# Mutating an antibody Fv against a Roseburia DUF3793 protein

A glutamine on a loop of the target, a DUF3793 family protein from Roseburia, sits where the starting antibody's CDR-H1 and CDR-H3 meet. Its amide can both donate and accept hydrogen bonds.

Target sequence, possibly one domain of the protein: MSQEVYEMITRLDRERIETHLVVQCAPMISGMKVSNLLNVEKKLAPQMKQVLERSGISYYLLLESEDKATFLVYREDGLKAYLMQDRVCQSMKSFGYESLDLSDVLSRFQKRYADCMEQIAEFPHEMGLLLGYPVEDVEGFIENKGHNYLYAGYWKVYGHVEEKKALFNRYEEARKVLIQLLASGRSVSEMAACYA

Starting Fv: VH: EVQLLESGGGVVQPGGSLRLSCAASGFTFKYSSMNWVRQAPGRGLEWVSAIEAGDSYTYYADSVKGRFTISRDNSKNTLYLQMNSLRAEDTAVYYCAKAKFYPSPFVSAFYIDYWGQGTLVTVSS VL: DIVMTQSPLSLPVTPGEPASISCRSSQSLLGDQLLVGLDWYLQKPGQSPQLLIYLEWDRFSGVPDRFSGSGSGTDFTLKISRVEAEDVGVYYCMQGLQTPYTFGQGTRLEIK

Co-folded model of the target and the binder:
Amino acid sequence: MSQEVYEMITRLDRERIETHLVVQCAPMISGMKVSNLLNVEKKLAPQMKQVLERSGISYYLLLESEDKATFLVYREDGLKAYLMQDRVCQSMKSFGYESLDLSDVLSRFQKRYADCMEQIAEFPHEMGLLLGYPVEDVEGFIENKGHNYLYAGYWKVYGHVEEKKALFNRYEEARKVLIQLLASGRSVSEMAACYA
Amino acid sequence: EVQLLESGGGVVQPGGSLRLSCAASGFTFKYSSMNWVRQAPGRGLEWVSAIEAGDSYTYYADSVKGRFTISRDNSKNTLYLQMNSLRAEDTAVYYCAKAKFYPSPFVSAFYIDYWGQGTLVTVSS
Amino acid sequence: DIVMTQSPLSLPVTPGEPASISCRSSQSLLGDQLLVGLDWYLQKPGQSPQLLIYLEWDRFSGVPDRFSGSGSGTDFTLKISRVEAEDVGVYYCMQGLQTPYTFGQGTRLEIK
């Protein structure tokens, strides 16, 4: 994250869920990714649900602690389509996903995520696919055990570095634009409709 | 209850070697990042080395790279630090540290949730 | 390497008064997937370090609620709302975003 974007964020209202959505989920809101993770204080979850439902954006609880919750936040049709791409589908099946029905996928992933966070199971590498990362980078990560990456930005890159650097720059620019729109009084539901 | 018990500290001459051990219990050792952190007398904390869960990939601070080797034996729930070519500046209390690692390695957060009692290494002529 | 700079390095306080410790990183610790790689440790006299706050503001199990963490990417604060005698020791911030993991210099909190 650039220092310019960081300074813009410091001027936003942190008790407002839309601040967190724009900061954490800009690539997904702007239509460049199918999903993002969202970590929020539990007290903001009711606000989050209202804003996301109004925006046509889906969410799925992955883990809940004493005062925080982690959600997968996604565009349902986009994530379904991504999982049905041949190479993505094959990779998901290699992780033991027999059904690629989204509810089955998310339920199984939720369990694997929680077990990993409690340090009683290994890392669920399909998380990269559910976050919409390119299959080459997910598989490259697995083959290299997270090492020997060519570049690190929003994820560790194992191929097509210049293309991914350009993509990460577009993610950062989208975040800047969404922060400016939020500061000018636009809602996340208005932003999401623009990129739908 | 998480327990980390270091041993193997002592006095050694410059250029000498020591092997530290850390016996672990109360958690699933093989799924934890294990670390060494040191503290020179009257000084602050310095991270020394890490070994990842599962695959034994290792990381080192520049000050110890090439001289220290971190390893683990998951069947014995034991972490090791082989320290060679020791120097006076390696004099410190060495802590065994269990870490929790969040799931995206390029955006993940690492934190040490449990520390051992430490073992003193003194390098002096 | 990410450099962590604490201030003040020495903090004399009167029991019952608030205290505040600052930590600044040489680059942003805010990951784009939401995790802030900034943790706080306390080393009481003669003891090993112990975790107080992880991921910027989460209190570790058993840590009293008079401790709180906050921050914004590069500037972080540990606050103690009412200092007690048992709070004496050296406080360290640490970045856990990338290797080599790095600590601040420490802040020695003392009762005056």

Every structure and outcome here comes from computation, and none from measurement. Numbering is sequential along each chain.

The glutamine is target Q119. It hydrogen-bonds to heavy-chain K98 and the backbone of heavy-chain A99, while heavy-chain Y31 lies along target residues 119–122. Each variant is built on the incumbent, the best design so far, and compared with it.

## Heavy-chain D55Y and light-chain Q33Y

This variant should bind less avidly than the starting design, which remains the incumbent. In CDR-H2, Y55 keeps the aspartate's contact with target K145 and adds a hydrogen bond to H125. In CDR-L1, Y33 only grazes target L37, N39 and Y133, much as the glutamine does. These contacts do not explain the decline.

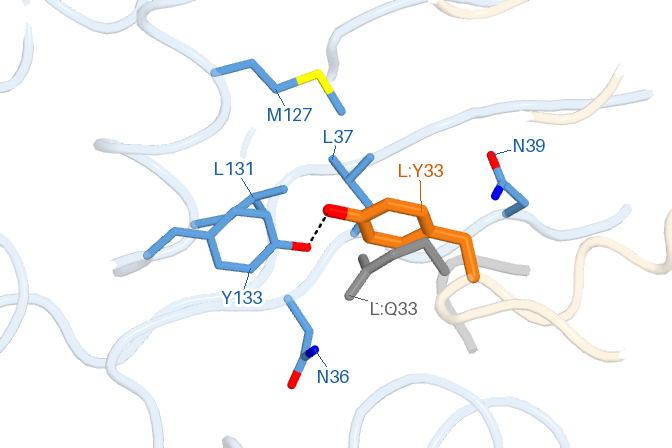
Light-chain Q33Y near target L37, N39 and Y133, with the old side chain gray, the new one orange and target residues blue. Only one of the repeated predictions is pictured each time, with dashes for its possible hydrogen bonds; some don't hold up in repeat predictions, and the text doesn't count them.

## Heavy-chain Y59D and K100M, light-chain S28G

Predicted binding is on par with the incumbent's, so nothing carries forward. In CDR-H3, M100 packs against target M117 and Q119 but cannot make the lysine's hydrogen bond to the M117 backbone. D59 in CDR-H2 gives up a faint contact with target H147, and position 28 in CDR-L1 stays marginal. A new hydrogen bond from heavy-chain Y102 to target T70 may help offset the losses.

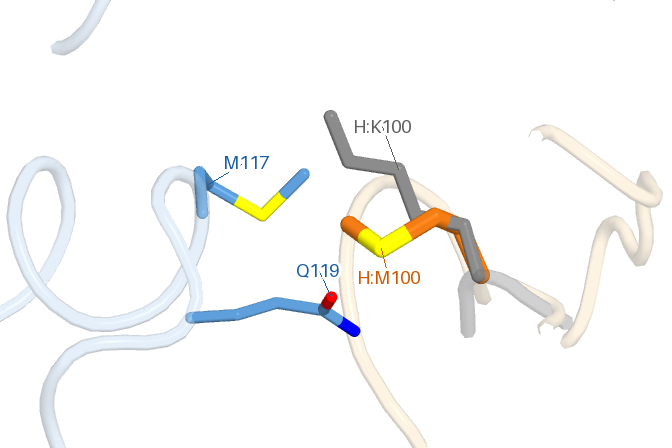
Heavy-chain K100M beside target M117 and Q119.

## Light-chain L34M and L55R

According to the prediction, this pair binds much as the incumbent does, and it is set aside. In CDR-L1, M34 trades the leucine's packing on target Q24 and L37 for V23. In CDR-L2, L55 only brushes target K68, and R55 finds no lasting partner.

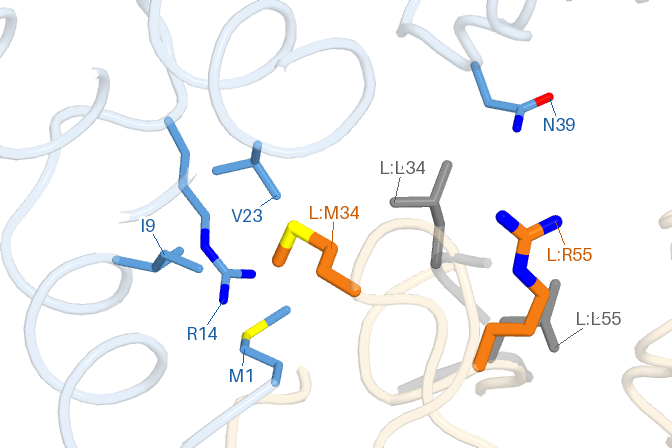
Light-chain L34M and L55R near target R14, V23 and N39, with the old binder laid onto the new pose.

## Heavy-chain D55E, light-chain D32E and L34D

With these mutations, the target should find the antibody an essentially unchanged partner, and the incumbent stays. Heavy-chain E55 loses contact with target K145. In CDR-L1, E32 still rests on target Y154, while D34 hydrogen-bonds to H20 and packs against V23 and Q24. Light-chain position 34 appears to tolerate both greasy and charged side chains.

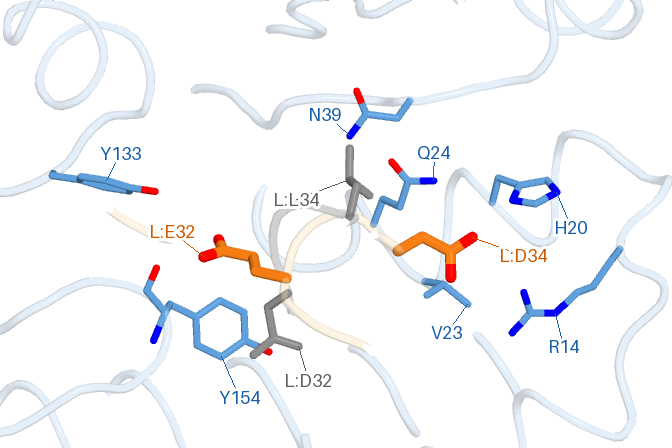
Light-chain L34D and D32E with target H20, V23, Q24 and Y154.

## Heavy-chain E52H and F106Y

Modelled binding holds steady, and neither mutation is kept. In CDR-H2, H52 loses the glutamate's slight contact with target H147. In CDR-H3, F106 lies against the target aromatics Y133, Y154 and W155. Tyrosine keeps Y133 and W155, but its hydroxyl finds no hydrogen bond in this pose.

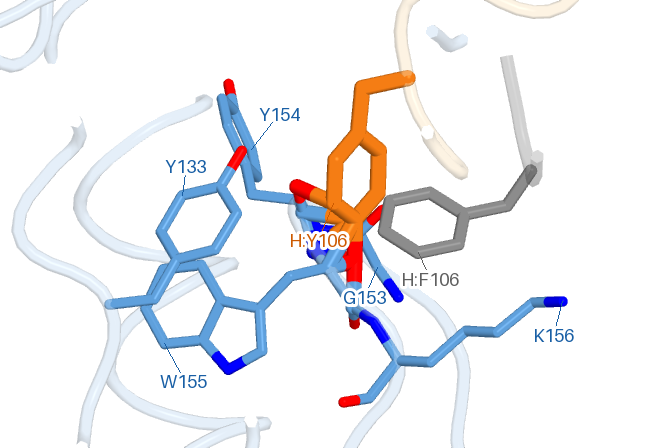
Heavy-chain F106Y among target Y133, Y154 and W155, with the old binder laid onto the new pose.

## Heavy-chain S32A and light-chain G31A

This variant should bind more avidly and becomes the incumbent. Heavy-chain position 32 in CDR-H1 only grazes target Q119 before and after, and light-chain position 31 in CDR-L1 makes no steady contact either way.

The new contacts appear in CDR-H3: Y102 hydrogen-bonds to target T70, the P103 backbone bonds to target Y113, and P105 takes over target F123 from P103. Alanine restricts a backbone more than glycine does, so an indirect effect on loop shape is plausible, though neither mutation is isolated.

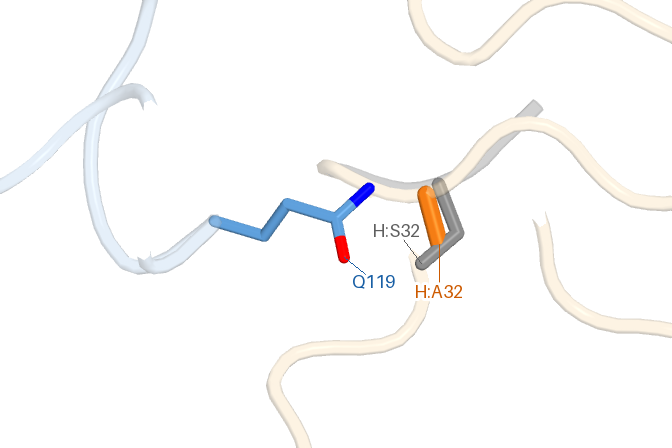
Heavy-chain S32A beside target Q119.

## Heavy-chain F106G and light-chain D58W

Predicted binding is looser, so both are dropped. Glycine removes the ring that packs against target F123, Y133 and F141. In CDR-L2, W58 rests on target N39 and K68 and escapes a like-charge approach to D67, but forfeits the aspartate's salt bridge with K68 and hydrogen bond to S65. The pose shifts, and either loss could be responsible.

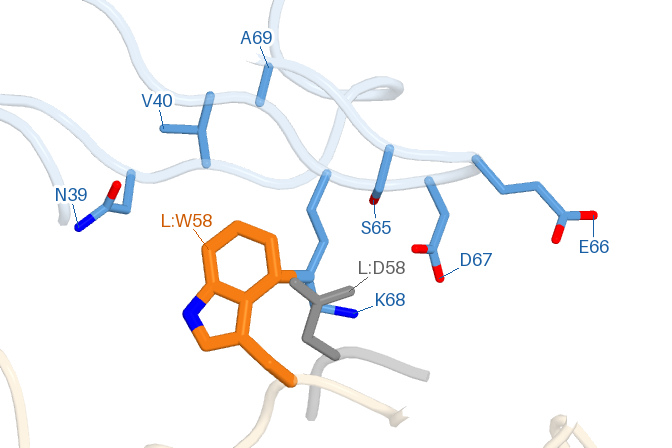
Light-chain D58W with target N39, S65, D67 and K68.

## Heavy-chain Y31G and K100L, light-chain D32Q

The prediction has this variant binding far worse, and it is discarded. Its placement on the target is too uncertain to read new contacts. Glycine removes the ring lying along target residues 119–122, and leucine cannot donate the lysine's hydrogen bond to M117. Light-chain D32 only skims target Y154 and R175, so the heavy-chain changes are the likelier cause.

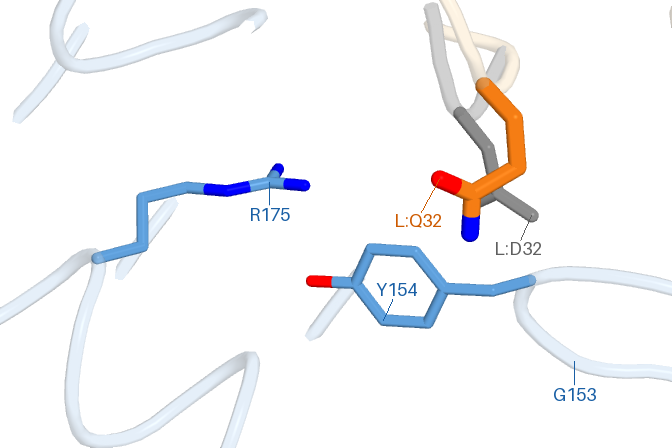
Light-chain D32Q near target Y154 and R175, with the variant laid onto the earlier design's pose.

## Heavy-chain K100I and P105V

With this CDR-H3 pair, the target should find the antibody a looser partner, so the incumbent stands. I100 still touches target Q119 but loses the bond to M117. Unlike proline, V105 has a backbone NH. It makes a backbone hydrogen bond with target K156 and packs against Y133, D137, F141 and W155.

However, the pose shifts, and heavy-chain Y31 and A99 lose their contacts with target Q119. Loosening that anchor may outweigh the added packing.

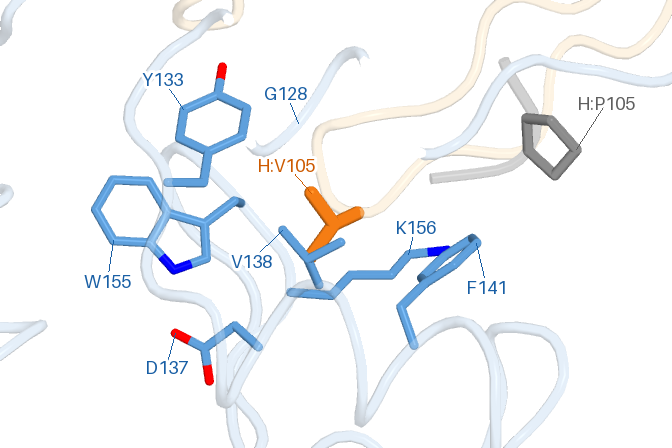
Heavy-chain P105V with target Y133, D137, F141, W155 and K156, the old binder laid onto the new pose.

## Heavy-chain F106Y and light-chain W57S

Modelled binding rises, and this variant becomes the incumbent. Y106 keeps target Y133 and F141 and trades F123 for W155. In CDR-L2, tryptophan's packing on target E41, D67 and K68 gives way to serine hydrogen bonds with D67 and K68. The backbone of light-chain L55 now also bonds to target K68.

A small polar residue plausibly suits this charged patch. F106Y brought no gain alongside heavy-chain E52H, which hints at W57S, but the backgrounds differ.

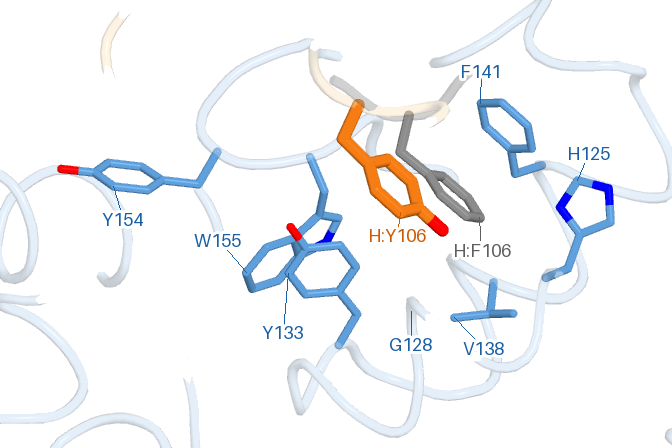
Heavy-chain F106Y with target Y133, F141 and W155.

## Heavy-chain K100Y and P103L

This CDR-H3 variant should bind less avidly and is not kept. Y100 preserves the hydrogen bond to the target M117 backbone and packs against M117 and Q119. L103 loses the proline's backbone bond to target Y113 and its packing on M117, leaving only glancing contacts. The light-chain L55 bond to target K68 also disappears. A poorly seated loop is one possible explanation.

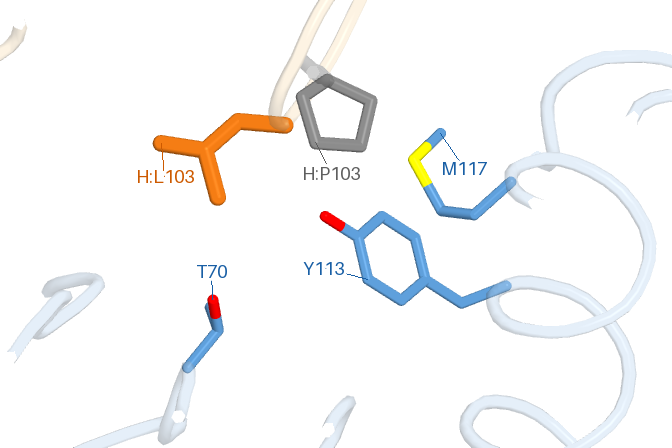
Heavy-chain P103L near target T70, Y113 and M117.

## Heavy-chain T28I, F101P and P103L

Predicted binding is tighter, making this the incumbent. In CDR-H1, I28 turns a faint contact into hydrophobic packing against target I120. In CDR-H3, P101 packs against target M117, which the phenylalanine only brushes. L103 now keeps the backbone bond to target Y113 and reaches N39.

Heavy-chain Y102 loses contacts, but heavy-chain Y106 gains target F123, M127 and a hydrogen bond to the H125 backbone. Proline at 101 may supply rigidity lost at 103. P103L's opposite outcomes in different company show why it cannot be judged alone.

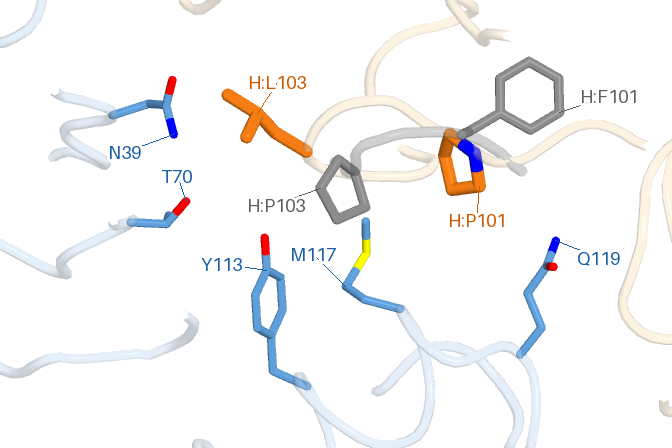
Heavy-chain P103L and F101P with target N39, Y113, M117 and Q119.

## Heavy-chain K100Y, S104D and V107I

According to the prediction, these CDR-H3 mutations make binding far worse, and they are dropped. Y100 again keeps the bond to target M117, and position 107 makes no steady contact as either residue. D104 largely loses the serine's packing on target M127. Heavy-chain P101 also leaves target M117, and heavy-chain Y106 loses its bond to target H125. A carboxylate may be costly in these largely nonpolar surroundings, though the other mutations could contribute.

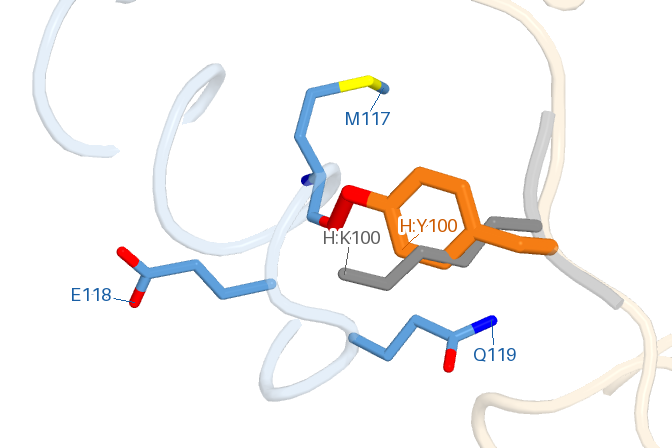
Heavy-chain K100Y beside target M117, E118 and Q119.

## Heavy-chain A99E and S104D

With this CDR-H3 pair, the target should find the antibody a looser partner, and the incumbent stays. E99 retains the backbone bond to target Q119. D104 packs against target M127 and hydrogen-bonds to Y133, but the pose shifts, and heavy-chain D55 and K100 lose their packing on target K145 and Q119, respectively. Both S104D variants decline, suggesting that the charge is unwelcome even with a polar partner.

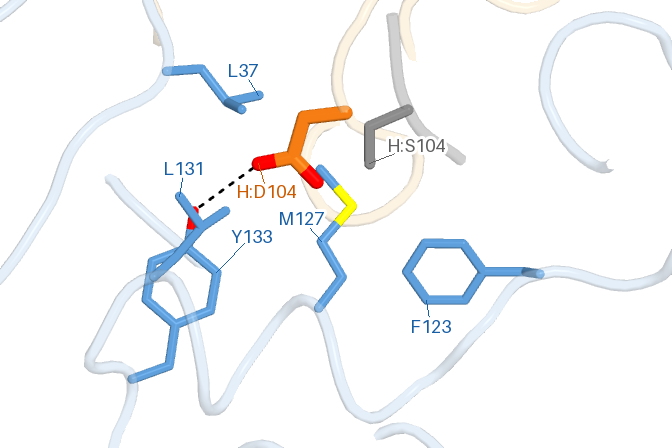
Heavy-chain S104D with target F123, M127 and Y133.

## The resulting design

The best design carries heavy-chain T28I, S32A, F101P, P103L and F106Y with light-chain G31A and W57S. It is predicted to bind far better than the start, with a confidently modelled interface.

Final Fv: VH: EVQLLESGGGVVQPGGSLRLSCAASGFIFKYASMNWVRQAPGRGLEWVSAIEAGDSYTYYADSVKGRFTISRDNSKNTLYLQMNSLRAEDTAVYYCAKAKPYLSPYVSAFYIDYWGQGTLVTVSS VL: DIVMTQSPLSLPVTPGEPASISCRSSQSLLADQLLVGLDWYLQKPGQSPQLLIYLESDRFSGVPDRFSGSGSGTDFTLKISRVEAEDVGVYYCMQGLQTPYTFGQGTRLEIK

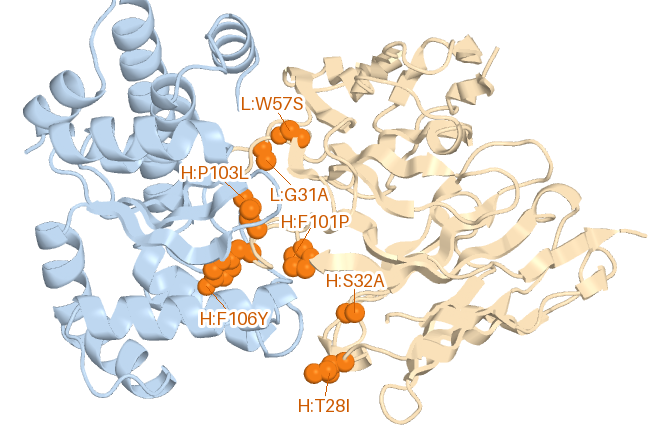
The final complex, with the target pale blue, the binder pale orange and side chains that differ from the start as orange spheres.

## What the target wants

The predictions favor a heavy chain anchored on the target's Q119 loop, with an aromatic at 31, a hydrophobic side chain at 28, and hydrogen bonds from K98, the A99 backbone and K100. No variant replacing K100 improves. Further along CDR-H3, they favor P101 paired with L103, a small uncharged residue at 104, and proline at 105. Heavy-chain position 106 suits an aromatic: its tyrosine packs among target F123, M127, Y133 and F141 and hydrogen-bonds to the H125 and G128 backbones.

On the light chain, the predictions favor small polar or acidic residues at 57 and 58, near target S65–K68, while position 34 looks permissive. They argue against glycine at heavy-chain 31 or 106, aspartate at heavy-chain 104, and tryptophan at light-chain 58. Because the mutations come in groups, each of these preferences remains an inference.